Substitutions in a nanobody directed at a bacterial ErfK/YbiS/YcfS/YnhG family protein

The starting design was a 119-residue nanobody (VHH) modelled against a bacterial ErfK/YbiS/YcfS/YnhG family protein, where it lay across a patch of strands and adjoining loops. All structures and outcomes here came from computation, and none was measured in an assay. Residues are numbered sequentially along each chain, without an antibody numbering scheme.

Target sequence: MQINISFKKQQLDVLGDDGALLASYAVSTALNGPGEQKDSGCTPRGAHIVRAKIGAGAAPYTVFRGRRPTGEIWTPELAAHYPGRDWILTRILWLSGCEPGFNRLGQVDSMQRYIYIHGTPDTELMGVAASHGCVRMRNTDVIALFDLVPVGTPVWLEDDTARD

Starting design: EVQLVESGGGLVQPGGSLTLSCAASGFTFSLNYMAWYRQAPGKKRELVAGIQINGGIRYMDSVKGRFTISRDNAKNSVYLQMNSLRAEDTAVYYCATALVYGGVHDFVWGQGTLVTVSS

Here is the predicted structure of the unmutated complex.
Amino acid sequence: MQINISFKKQQLDVLGDDGALLASYAVSTALNGPGEQKDSGCTPRGAHIVRAKIGAGAAPYTVFRGRRPTGEIWTPELAAHYPGRDWILTRILWLSGCEPGFNRLGQVDSMQRYIYIHGTPDTELMGVAASHGCVRMRNTDVIALFDLVPVGTPVWLEDDTARD
Amino acid sequence: EVQLVESGGGLVQPGGSLTLSCAASGFTFSLNYMAWYRQAPGKKRELVAGIQINGGIRYMDSVKGRFTISRDNAKNSVYLQMNSLRAEDTAVYYCATALVYGGVHDFVWGQGTLVTVSS
Repeated sequence: MQINISFKKQQLDVLGDDGALLASYAVSTALNGPGEQKDSGCTPRGAHIVRAKIGAGAAPYTVFRGRRPTGEIWTPELAAHYPGRDWILTRILWLSGCEPGFNRLGQVDSMQRYIYIHGTPDTELMGVAASHGCVRMRNTDVIALFDLVPVGTPVWLEDDTARD
Repeated sequence: EVQLVESGGGLVQPGGSLTLSCAASGFTFSLNYMAWYRQAPGKKRELVAGIQINGGIRYMDSVKGRFTISRDNAKNSVYLQMNSLRAEDTAVYYCATALVYGGVHDFVWGQGTLVTVSS
């Protein structure tokens, strides 16, 4: 089982060991595009794994901060009180890079940059690049993904945004 | 015991070609990302090309269009076809993988094979 994320398509595919498509979800990656540097606001490329899964059994729309539930449940009313707040909802799949010097270690470490796959408010548009580095999903989709894939699942972030 | 054994290095003229091979053993090859790294004298080891289990491929910019990575899961082997070789491609080339254990990974390297590009 493996995850493939296309920057061009803004799409996450789950593939079986034989390459069969098991599931496909819309995502939103970084507005700033692909990149590995600390503090760039980019979504890193290349080989990763699901390092950890956080939020098993949490209610949909559970708000997380620092990888812990805050006690809040996201609603449009809550969001109206905190305009501009970055919302991490529902489930977290924390990524770690597999490529020393490119997306692992030093200033290019996806894990140390806290690159997640996570749920986001229903008002956010999927299928377009609009995050600050993480891979954002609809809440129902991230629950399905979380329940489908184990820790250690390979994740390929494919930079297919190149013209021609 | 996990082993990665590179072969196919040698002396080649600028503009020439070489094929590097890496035979892997001691782990489930078809379930692991494979890569080629290189290290020139006095320089840091750098990623040249990587190939994911789903066939996803990435190259460093300076080799794109000249080098081709491939894998054969039936033979537990990964290959690097190097064309249009240049003096700056002179390095020891390493086969590498990341072995995954419960959400952490160990990086494993082969012994390396020397490629010298010289007239």

In the binder's CDR1, Y33 rested against target A47, E99 and W156 and hydrogen-bonded to E99. In CDR2, Q52 and R58 also met target W156, while I53 and N54 reached the strand bearing target Q2 and N4. The CDR3 residues V100, H105 and F107 covered the area around target I49, C98 and P100. The framework contributed too, with Y37 hydrogen-bonded to the backbone of target P100 and L47 against target E99 and F102. Each variant was made from, and compared with, the current lead, initially this design.

The first variant carried R58->K, replacing an arginine that lay against target F102 and W156. With this substitution, the binder was predicted to bind much less tightly. It could not be placed reliably on the target. Lysine keeps the positive charge, so the flat guanidinium group of arginine, which stacks well on aromatic rings, may have mattered.

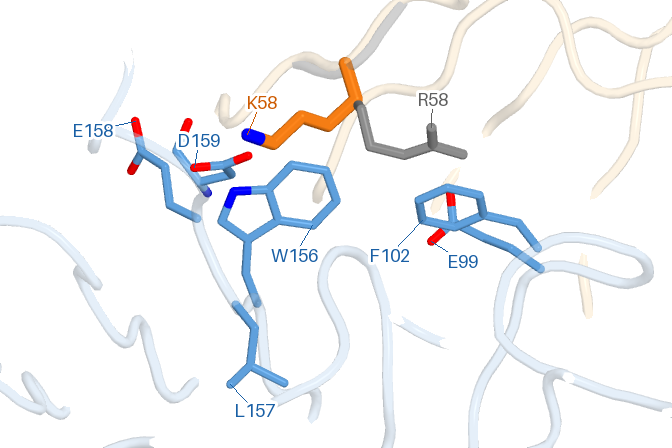
Binder R58->K overlaid on the earlier pose near target E99, F102 and W156, with the old side chain gray, the new one orange and target residues blue. In every panel, a dashed line is a polar contact in that particular model; some don't hold up in repeat predictions, and the text doesn't count them.

In CDR3, H105->A removed a histidine that touched target I49 and S96 and hydrogen-bonded to the backbone of G97. For this binder, the change helped predicted binding, and the variant became the current lead. The alanine only grazed target I49, C98 and R104, but binder A98 now met target C98, and binder N54 moved its hydrogen bond from target N4 to Q2. Removing the ring may have let CDR3 settle more comfortably.

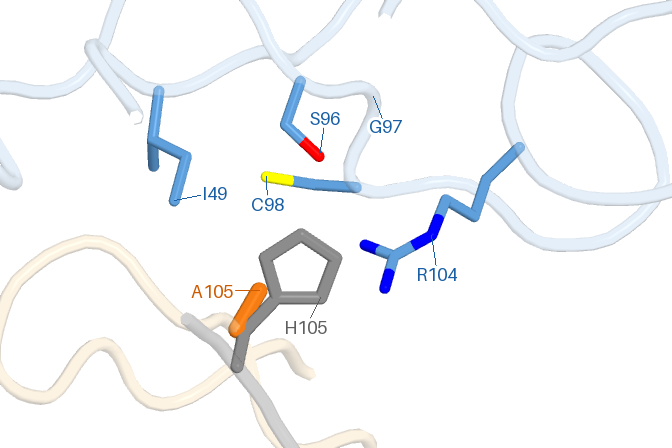
Binder H105->A with target I49, S96, G97, C98 and R104.

A105->F then put a phenyl ring where the alanine had skimmed target I49, C98 and R104. Predicted affinity worsened sharply, and no dependable pose emerged. With alanine ahead of both histidine and phenylalanine, this position probably had little room for a ring.

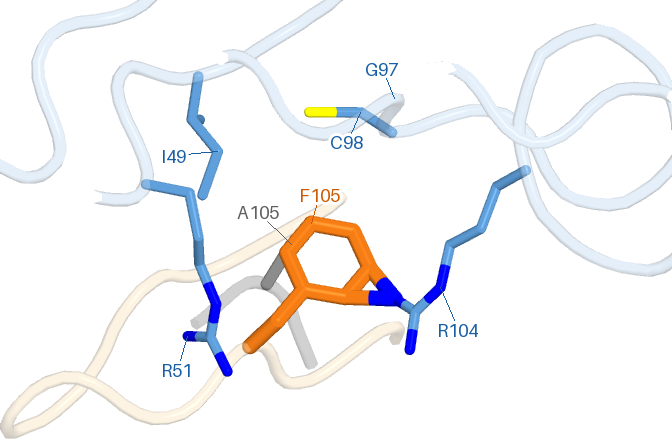
Binder A105->F with target I49, C98 and R104.

A98->I enlarged the CDR3 alanine that sat against target C98. It appeared highly detrimental to modelled binding. The binder's placement became uncertain, perhaps because a branched side chain could not fit where a methyl group already made contact.

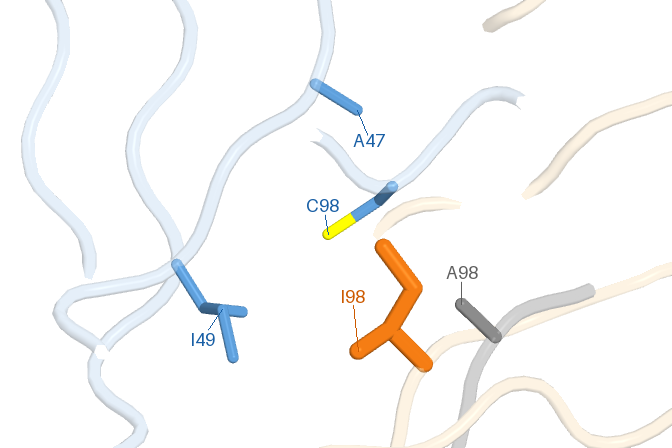
Binder A98->I with target A47, I49 and C98.

Y33->L and G103->L were made together. The tyrosine had contacted target A47, E99 and W156, while the CDR3 glycine had brushed target I49, V50, R51, V151 and G152. With both leucines, the binder was expected to bind far less tightly. No reliable complex was obtained. Loss of the hydrogen bond to target E99, crowding in CDR3, or both could have been responsible.

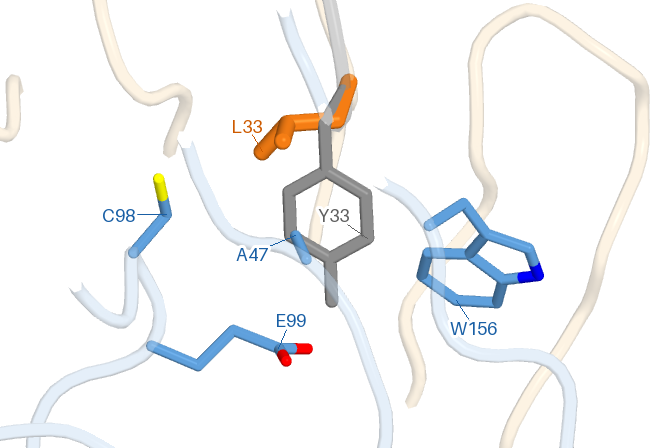
Binder Y33->L overlaid on the earlier pose near target A47, E99 and W156.

Y33->K changed only that tyrosine, the hydrogen-bond partner of target E99. This severely hindered predicted binding and left the pose unresolved. Although lysine could in principle pair with the glutamate, charge apparently did not make up for a ring lying against target A47 and W156.

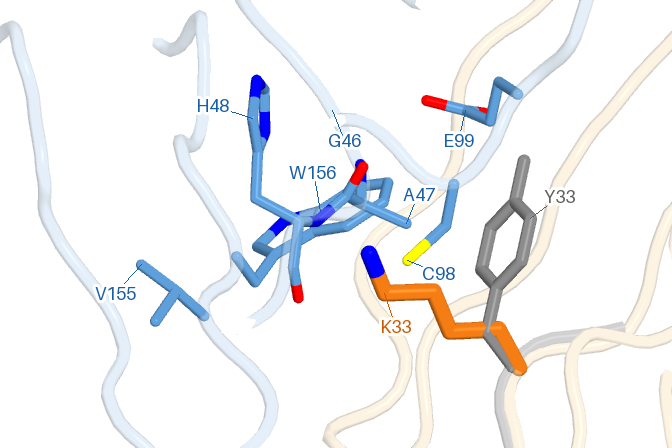
Binder Y33->K overlaid on the earlier pose near target A47, E99 and W156.

The next variant combined N54->D, at an asparagine hydrogen-bonded to target Q2, with V100->W, at a valine resting on target I49 and G152. Computed affinity fell steeply, with no trustworthy placement. The indole may have been too large for the valine's site, but its effect could not be separated from that of the new negative charge.

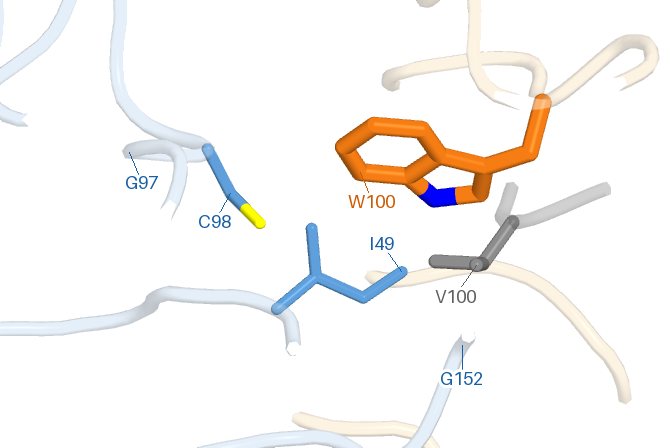
Binder V100->W with target I49, G97, C98 and G152.

R58->I replaced an arginine that, in the current lead, formed a salt bridge with target E99 and leaned on F102. The substitution appeared strongly detrimental to predicted binding, and the new contacts could not be assigned. Short, uncharged isoleucine cannot form that bridge, and hydrophobicity alone seemed insufficient.

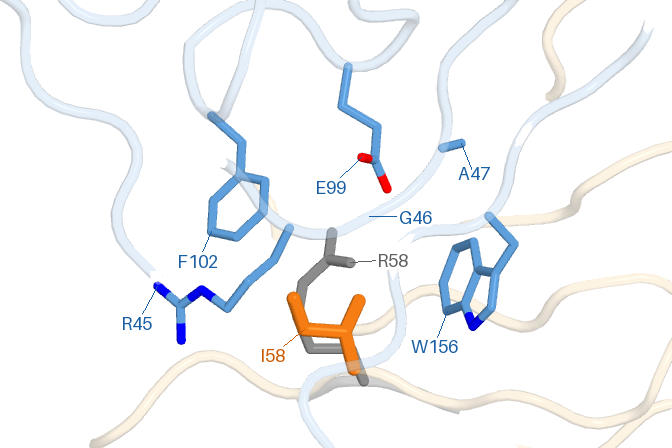
Binder R58->I with target E99, F102 and W156.

In CDR3, V104->N exchanged a valine that made only glancing contact with target I49. With the asparagine, the binder was predicted to bind much more tightly, and this became the current lead, retaining A105. The new amide hydrogen-bonded to target R51, while binder N54 stayed against target Q2 but lost its hydrogen bond there. The gain probably came from giving the target arginine a polar partner in place of an underused hydrophobic group.

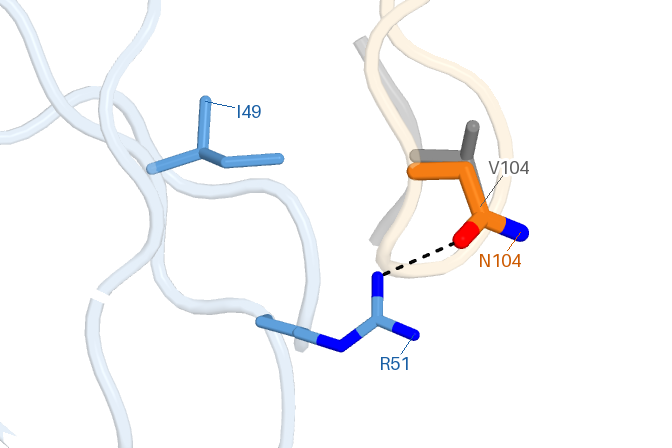
Binder V104->N with target I49 and R51.

Y33->F and R58->Y together altered the binder's hydrogen bond and salt bridge to target E99, at residues that both also touched target W156. The pair greatly hindered modelled binding, and no clear pose was found. Aromatic rings at both positions apparently could not replace the original polar contacts, although this variant did not isolate either change.

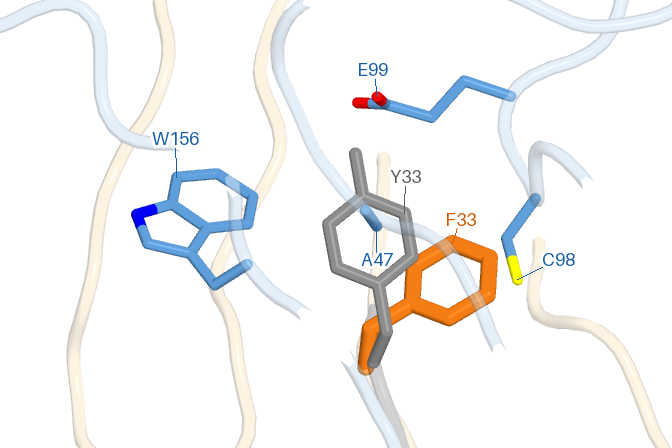
Binder Y33->F overlaid on the earlier pose near target A47, E99 and W156.

Y33->N placed a small amide where the tyrosine had spanned target A47, E99 and W156. Predicted affinity worsened markedly, and the binding geometry was uncertain. Asparagine can donate a hydrogen bond, but it probably lacked the reach and surface of the phenol ring.

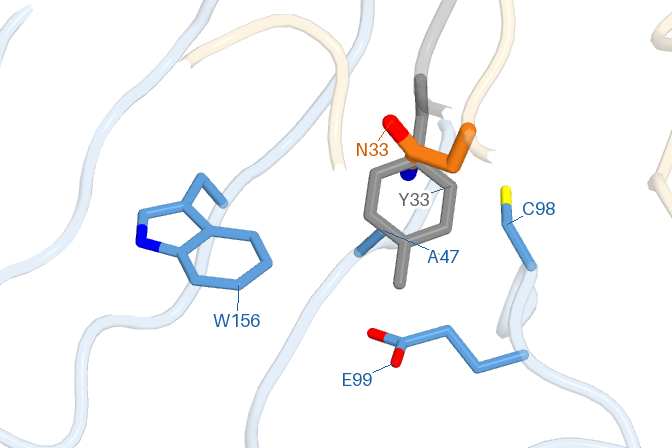
Binder Y33->N with target A47, E99 and W156.

G102->D added an acidic side chain to a CDR3 glycine in faint contact with target V151 and G152. It appeared very detrimental to computed binding. The aspartate still brushed target V151, and so small a change in contacts did not explain the result. The loop may have needed glycine's backbone freedom.

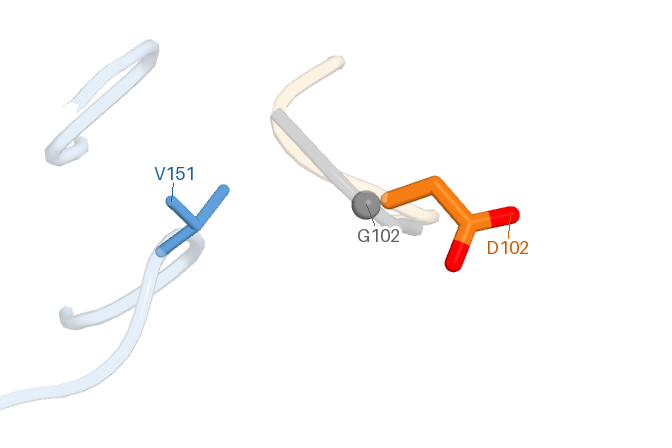
Binder G102->D with target V151.

In CDR2, Q52->L replaced a glutamine lying against target W156. With leucine, the binder was expected to bind far less tightly, and it could not be positioned with confidence. Leucine often suits a tryptophan neighbor, so its branched shape may have been the difficulty.

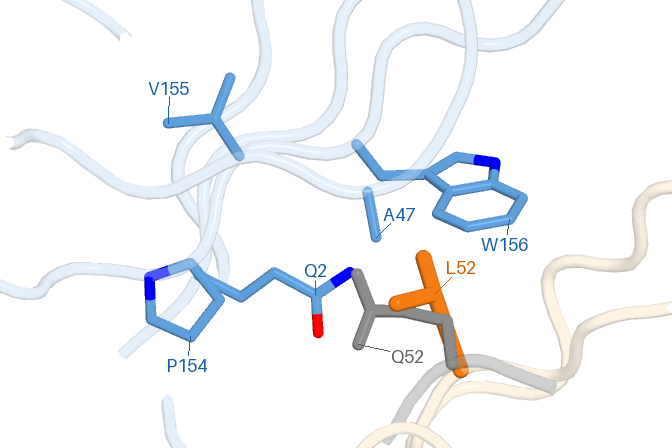
Binder Q52->L with target A47, P154 and W156.

F107->Y added a hydroxyl to the CDR3 ring nestled against target C98, P100 and R104. This strongly hindered predicted binding. The tyrosine kept those contacts and gained a hydrogen bond to the backbone of target G97, but binder framework residue W109 lost contact with target P100. Accommodating the hydroxyl may have cost more in nearby packing than the bond returned.

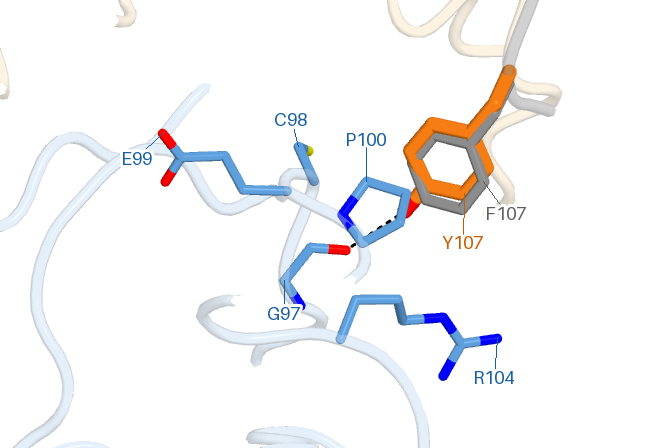
Binder F107->Y with target G97, C98, P100 and R104.

G103->S modestly enlarged the glycine that skirted target I49, V50, R51 and V151. Modelled affinity dropped sharply, and no credible pose remained. Since serine is itself small, this suggested either very little space or a backbone turn that favored glycine.

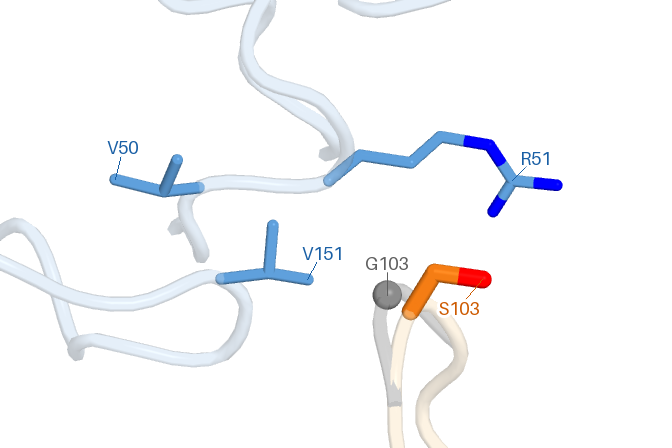
Binder G103->S with target V50, R51 and V151.

Y33->K was then paired with V100->M, changing the tyrosine at target A47, E99 and W156 and the valine at target I49 and G152. The combination appeared highly detrimental to predicted binding and gave no reliable placement. The lysine alone had done similar harm in an earlier lead, so little could be inferred about methionine.

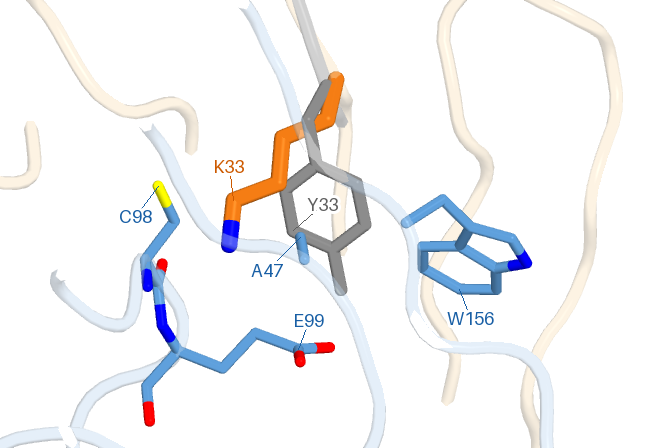
Binder Y33->K overlaid on the earlier pose near target A47, C98, E99 and W156.

Q52->A and I57->T were combined in CDR2, where the glutamine lay against target W156 and the isoleucine only grazed it. With both, the binder was predicted to bind more tightly, and the variant became the current lead. Binder A52 kept the contact with target W156, and T57 remained peripheral. Binder L31 now reached target D17 and binder I53 met target P154, while binder N54 left target Q2. A smaller residue at 52 may have let the loops sit closer, consistent with the leucine result, but neither substitution was tested alone.

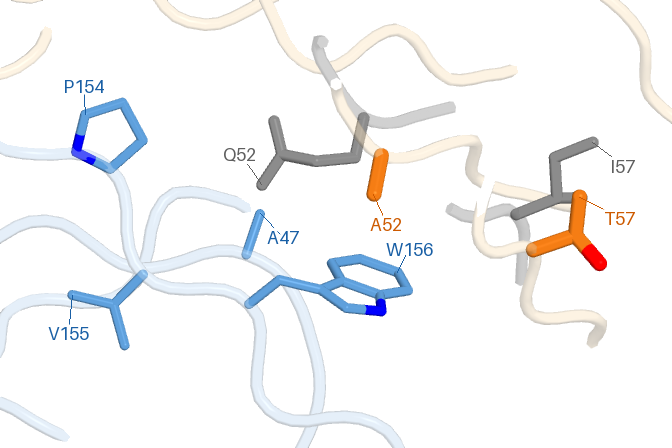
Binder Q52->A and I57->T with target A47, P154 and W156.

R58->Y by itself replaced the arginine that bridged to target E99 and rested on F102 and W156. It greatly hindered computed binding, leaving the pose undetermined. Taken with the lysine and isoleucine variants, this suggested that the site needed arginine's combination of charge, reach and a flat face.

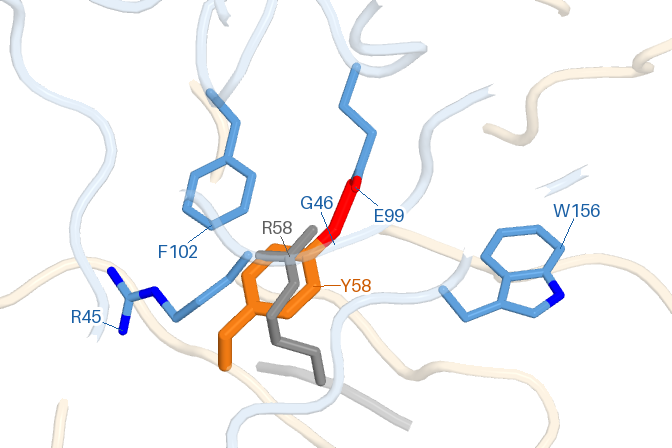
Binder R58->Y with target E99, F102 and W156.

The best design overall carried Q52->A, I57->T, V104->N and H105->A. Its predicted binding was far better than that of the starting design, and its interface was modelled with confidence. In it, binder N54 hydrogen-bonded to target N4, and both binder N104 and the backbone of binder G103 hydrogen-bonded to target R51.

Final design: EVQLVESGGGLVQPGGSLTLSCAASGFTFSLNYMAWYRQAPGKKRELVAGIAINGGTRYMDSVKGRFTISRDNAKNSVYLQMNSLRAEDTAVYYCATALVYGGNADFVWGQGTLVTVSS

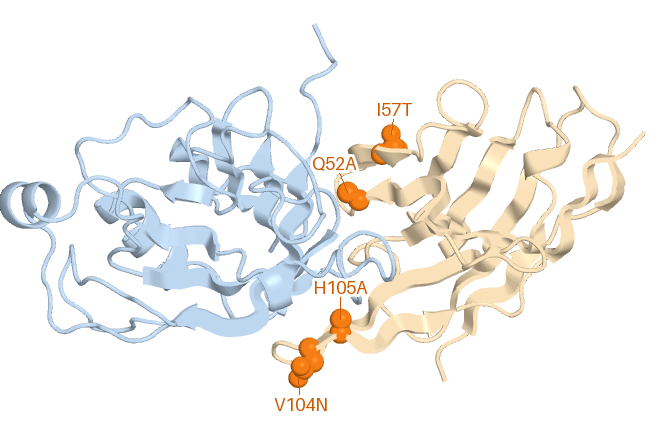
The whole final complex, with the target pale blue, the binder pale orange and side chains that differ from the start as orange spheres.

Against this target, the predictions favor a binder that engages target E99 and the nearby rings of F102 and W156 through tyrosine at 33 and arginine at 58, side chains that each combine a polar contact with a flat packing surface. In CDR3, they favor phenylalanine at 107 against target C98, P100 and R104, and a hydrogen-bond acceptor such as asparagine at 104 facing target R51. Around these anchors they favor small binder residues: alanine at 98 and 105, and glycine at 102 and 103. Alanine at 52 with threonine at 57 is supported as a pair, while valine at 100, against target I49, was only ever varied alongside another position. The predictions argue against replacing binder Y33 or R58 with residues that copy only part of their chemistry, placing leucine at 52, adding a hydroxyl at 107, or adding bulk to the alanines and glycines of CDR3.